Q: The target is a DUF4168 domain-containing protein from Flavobacteriia.

Target sequence: MKTIKSLVVLLGIFAFSQINAQEVTDYDLQNFARAYKEMLQLNNKAQKEMAQIISKEGMDLEVYHAINESKNSDYEPDVPKSEFTKYEEIQPEIEKVQNKLEQEVEKAYSKHDLSKQDYKAIAERVKQDQLLQIKLEKILSQI

Starting nanobody: EVQLVESGGGVVQPGGSLRLSCVASRILFLLGQIAWYRQTPGNQRDWLATINNDGDTLYADSVKGRFTVSRDNAKNTVYLQMNSLRPEDTALYYCRDDFFGYWGQGTLVTVSS

A: Every structure and binding outcome here is computed, and none is measured.

Q: What do R26K and F99M do to the starting nanobody?

A: The candidate is predicted to bind far more weakly. Originally, binder R26 in CDR1 forms a salt bridge with target E137, while binder F99 in CDR3 nestles among target L11, G12, F32, Y36 and A123. The mutant cannot be placed reliably on the target. Lysine keeps the charge, so the lost ring is the likelier cause, but the mutations are not separated.

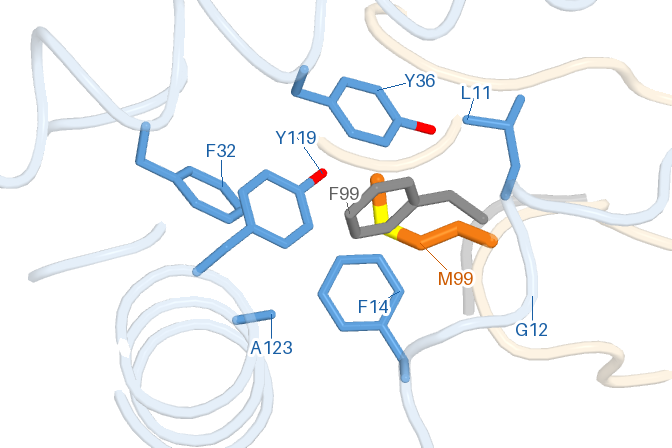
F99M is shown near target L11, F32 and Y36, with the old side chain gray, the new one orange and target residues blue. The close-ups each come from a single predicted structure, whose polar contacts are dashed; the text follows the consensus of the predictions, so the two can differ.

Q: What about D98I with F99S?

A: A large drop in affinity is expected. Binder D98 only grazes target L11 and G12, whereas F99 fills a largely hydrophobic site. Small, polar serine probably suits that site poorly, although D98I may contribute, and no dependable binding arrangement emerges to show new contacts.

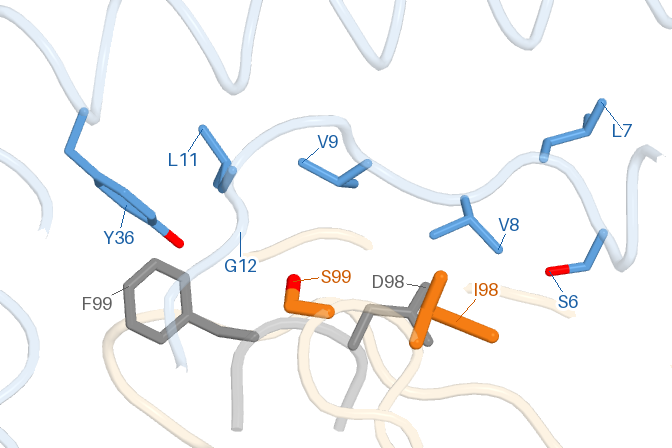
F99S and D98I appear with target V8, L11, G12 and Y36.

Q: How does R26Y fare?

A: It is predicted to bind more weakly. Neutral tyrosine cannot keep the salt bridge to target E137 and finds no lasting partner. Binder I27 and L28 gain hydrophobic contacts, but binder L31 loses its backbone hydrogen bond to target Y36. The arginine may help position CDR1.

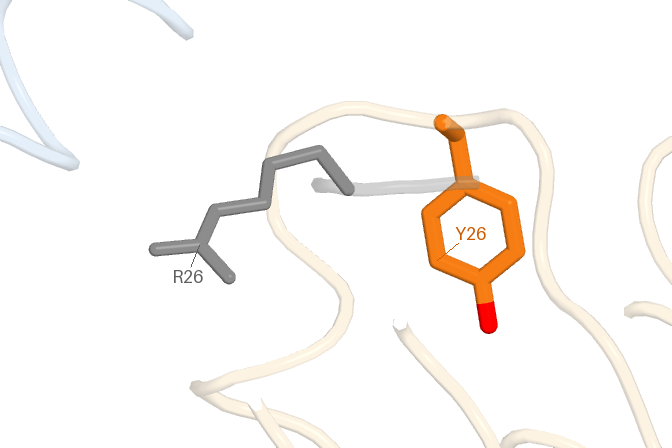
R26Y is shown with the old binder laid onto the new pose.

Q: And L30I together with F100I?

A: This pair is expected to reduce affinity sharply. Binder L30 lies against target E137, and binder F100 against target K127, but the mutant's placement is uncertain. Isoleucine branches close to the backbone and may fit either spot badly; which matters more is unresolved.

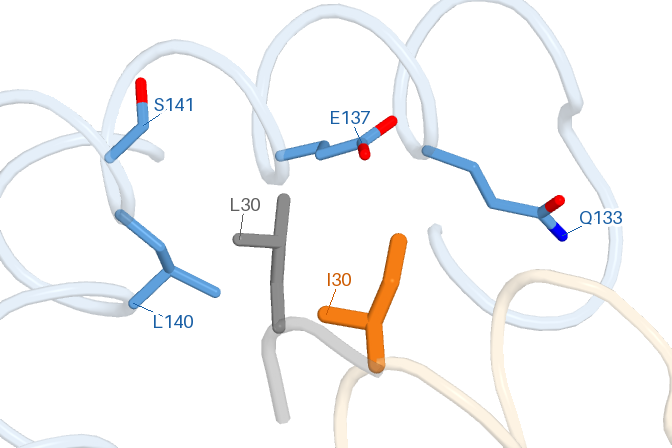
L30I is shown beside target Q133, E137 and L140.

Q: What happens with N53R?

A: The candidate is predicted to bind more tightly and becomes the template for further mutations. In CDR2, the asparagine touches target L40, whereas arginine reaches target Y36 and L140. Packing by the longer side chain seems to outweigh the nearby positive charge of target K37. Binder V2 and I27 also gain contact with target K127, and binder L31 with target F32.

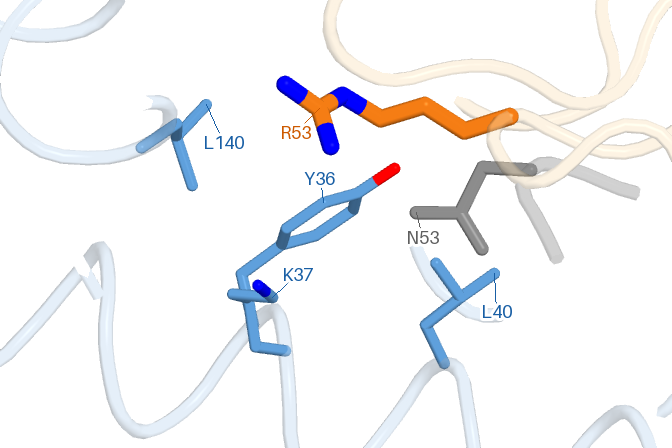
N53R appears among target Y36, K37, L40 and L140.

Q: What does F99L do on that template?

A: Much weaker binding is predicted. Binder F99 now sits against target L11, G12, Y36, Y119 and A123, with backbone hydrogen bonds to target I13 and F14. Leucine leaves no convincing model of the complex. Since this mutation comes alone, it suggests that hydrophobicity is not enough and the ring's shape matters.

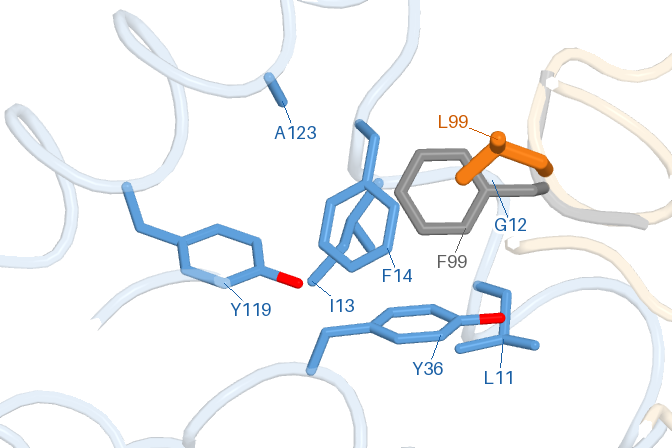
F99L is shown with target L11, I13, Y36 and Y119.

Q: And F99W?

A: It too is expected to reduce affinity greatly. Tryptophan meets target L11, F32 and Y36, but gives up target Y119, A123 and the backbone hydrogen bonds. Binder F100 also loses target I13. The larger ring probably keeps CDR3 from settling against this target loop.

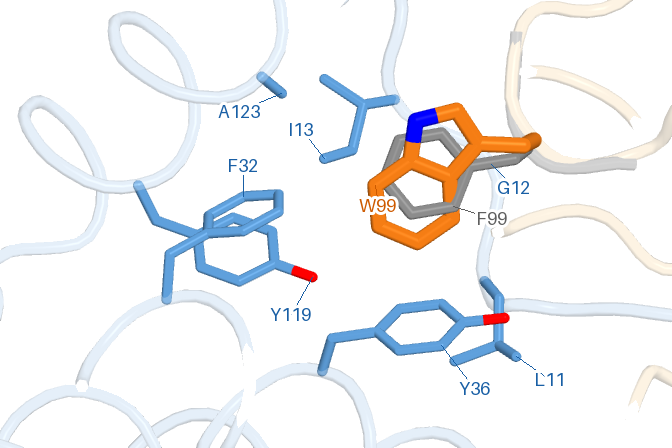
F99W appears with target L11, F32, Y36 and Y119.

Q: What comes of I34N?

A: It is expected to enhance affinity and joins R53 in the template. Neither side chain at this CDR1 position makes sustained contact with the target, so the effect is probably indirect. Binder Q33 gains a hydrogen bond to target N43, binder D56 gains one to target N44, and binder N52 settles against target L40.

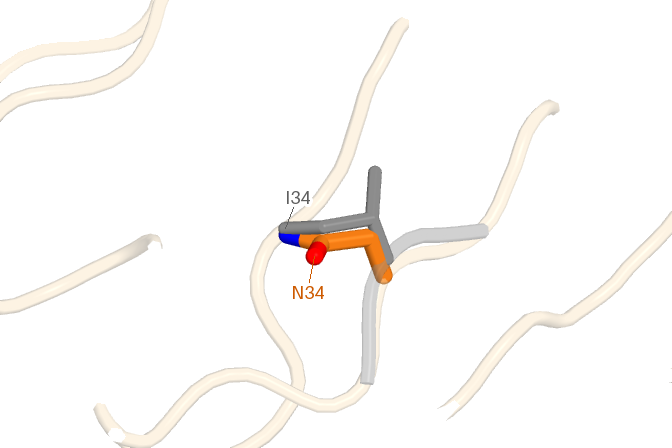
I34N is shown with no target residue close enough to draw.

Q: How about D98G?

A: Predicted binding is about the same, so the template stays. Glycine removes this CDR3 position's contact with target V8, and binder I27 and L31 lose target V126 and L136, respectively. Binder R53 is also no longer close to the like charge of target K37, which may offset those losses.

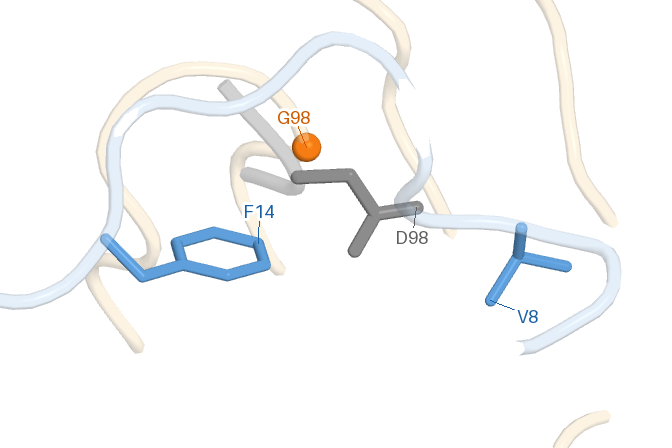
D98G is shown near target V8 and F14.

Q: What is the effect of D56L?

A: Affinity is expected to hold steady, and the mutation is not kept. In CDR2, the aspartate's hydrogen bond to target N44 gives way to leucine packing along target N44, Q47 and K48. These polar side chains also offer carbon surface, so the exchange may be roughly even.

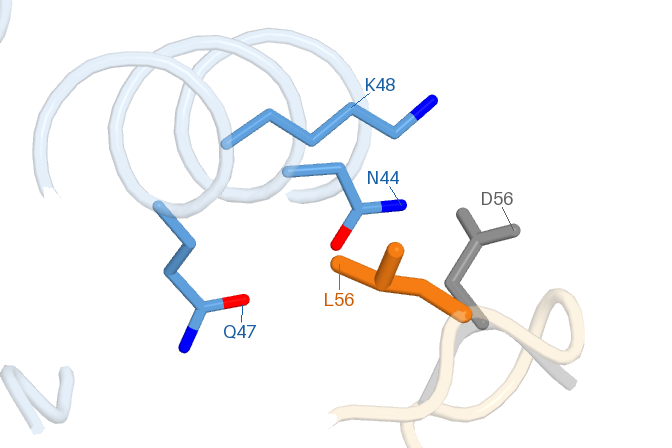
D56L appears beside target N44, Q47 and K48.

Q: And D98F?

A: This candidate is predicted to bind about as well as the template, which remains in place. The ring touches target V9 instead of V8. Framework residue Y37 of the binder trades contact with target H65 for a hydrogen bond to target E69, and binder F99 loses target L11. With both glycine and phenylalanine tolerated, side-chain size seems to matter little at binder position 98.

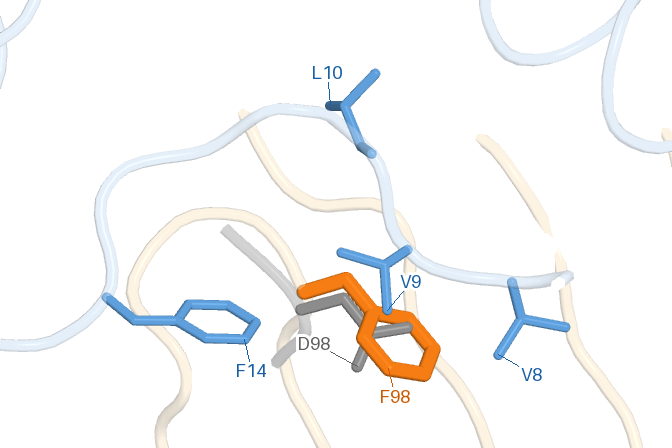
D98F is shown with target V8, V9, L10 and F14.

Q: What does Y102F do?

A: It is expected to reduce affinity severely. Binder Y102 in CDR3 hydrogen-bonds to target K127, while phenylalanine, lacking the hydroxyl, merely rests against it. Binder I27 also loses target K127, and binder L30 loses target L136 and L140. The hydrogen bond may therefore steady the neighboring CDR1 contacts.

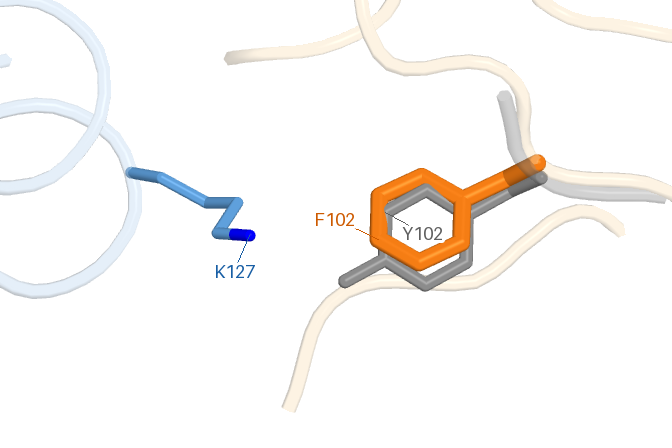
Y102F is shown beside target K127.

Q: How do D98N and F99L fare together?

A: The candidate is predicted to bind far more weakly. In the template, binder D98 touches target V8, and binder F99 occupies its hydrophobic site while pairing backbones with target I13. The mutant has no trustworthy placement. F99L alone does similar damage on the earlier template, making it the likely cause.

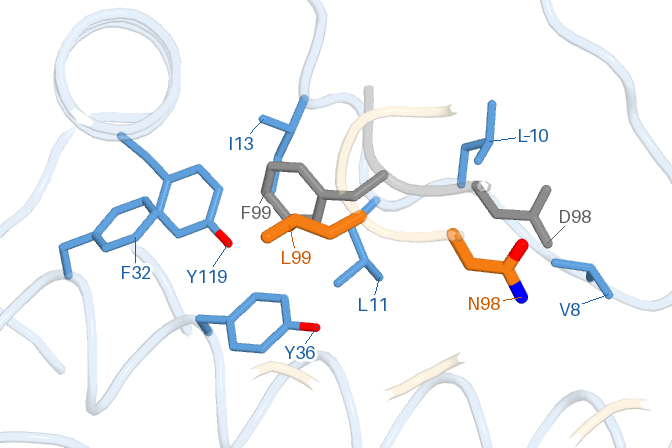
F99L and D98N appear with target V8, L11, I13 and Y36.

Q: What about D54N with G101D?

A: Together they are expected to enhance affinity, and both enter the template. Binder position 54 in CDR2 only brushes target L40, before and after. In CDR3, G101 has no stable target partner, whereas D101 lies against target F14. Binder W47 also gains target E62, though that happens in unimproved candidates too. The added packing may help, but neither mutation can be credited alone.

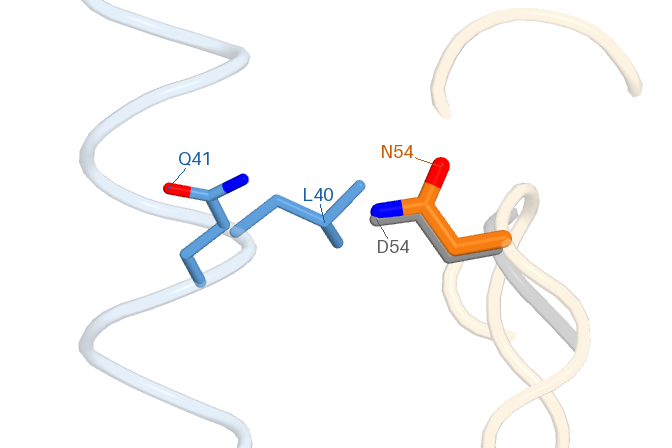
D54N is shown near target L40 and Q41.

Q: And L30F with N52A?

A: Far weaker binding is predicted, so neither is kept. Binder F30 retains the leucine's contact with target E137 and adds target L140, but the short alanine loses the asparagine's contact with target L40. Binder I27 and L31 lose target K127 and F32, and binder Q33 loses its hydrogen bond to target N43. The ring may displace CDR1, the alanine may remove support, or both.

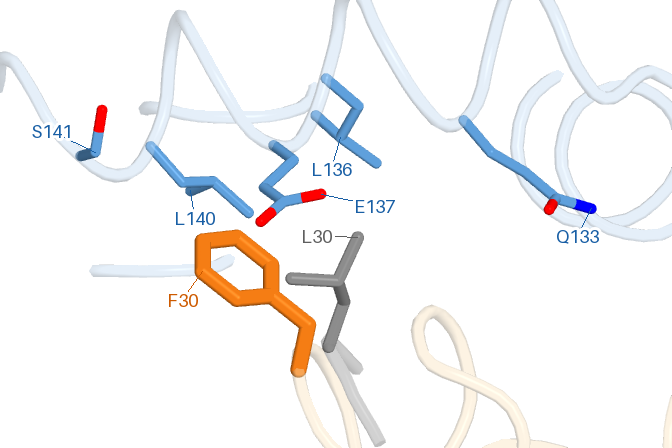
L30F appears with target L136, E137 and L140.

Q: Which design comes out best overall?

A: The one carrying I34N, N53R, D54N and G101D. It is predicted to bind far more tightly than the starting nanobody, and its interface is modelled with confidence.

Final sequence: EVQLVESGGGVVQPGGSLRLSCVASRILFLLGQNAWYRQTPGNQRDWLATINRNGDTLYADSVKGRFTVSRDNAKNTVYLQMNSLRPEDTALYYCRDDFFDYWGQGTLVTVSS

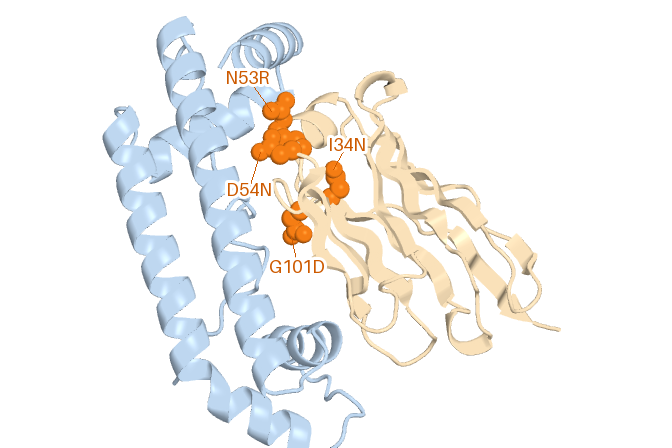
The whole final complex shows the target in pale blue and the binder in pale orange, with side chains that differ from the start as orange spheres.

Q: What does this target want from a binder?

A: In CDR3, the predictions favor phenylalanine at binder position 99, seated among target L11, I13, Y36, Y119 and A123, and tyrosine at 102, hydrogen-bonded to target K127. In CDR1, they favor binder R26 opposite target E137, and asparagine over isoleucine at 34, apparently for its effect on neighbors. In CDR2, they favor a long arginine at 53, reaching target Y36, L40 and L140. Binder N54 and D101 are supported only as a pair.

The modelled interface also rests on hydrophobic binder I27, L30, L31 and F100, and on framework residues such as binder Y37 and W47 against target H65, though none is changed alone. Binder positions 56 and 98 accept the single substitutions tried, without predicted gain.

The predictions argue against replacing binder F99, even with leucine or tryptophan, removing the Y102 hydroxyl, or exchanging R26 for tyrosine. They also disfavor L30I with F100I, and L30F with N52A.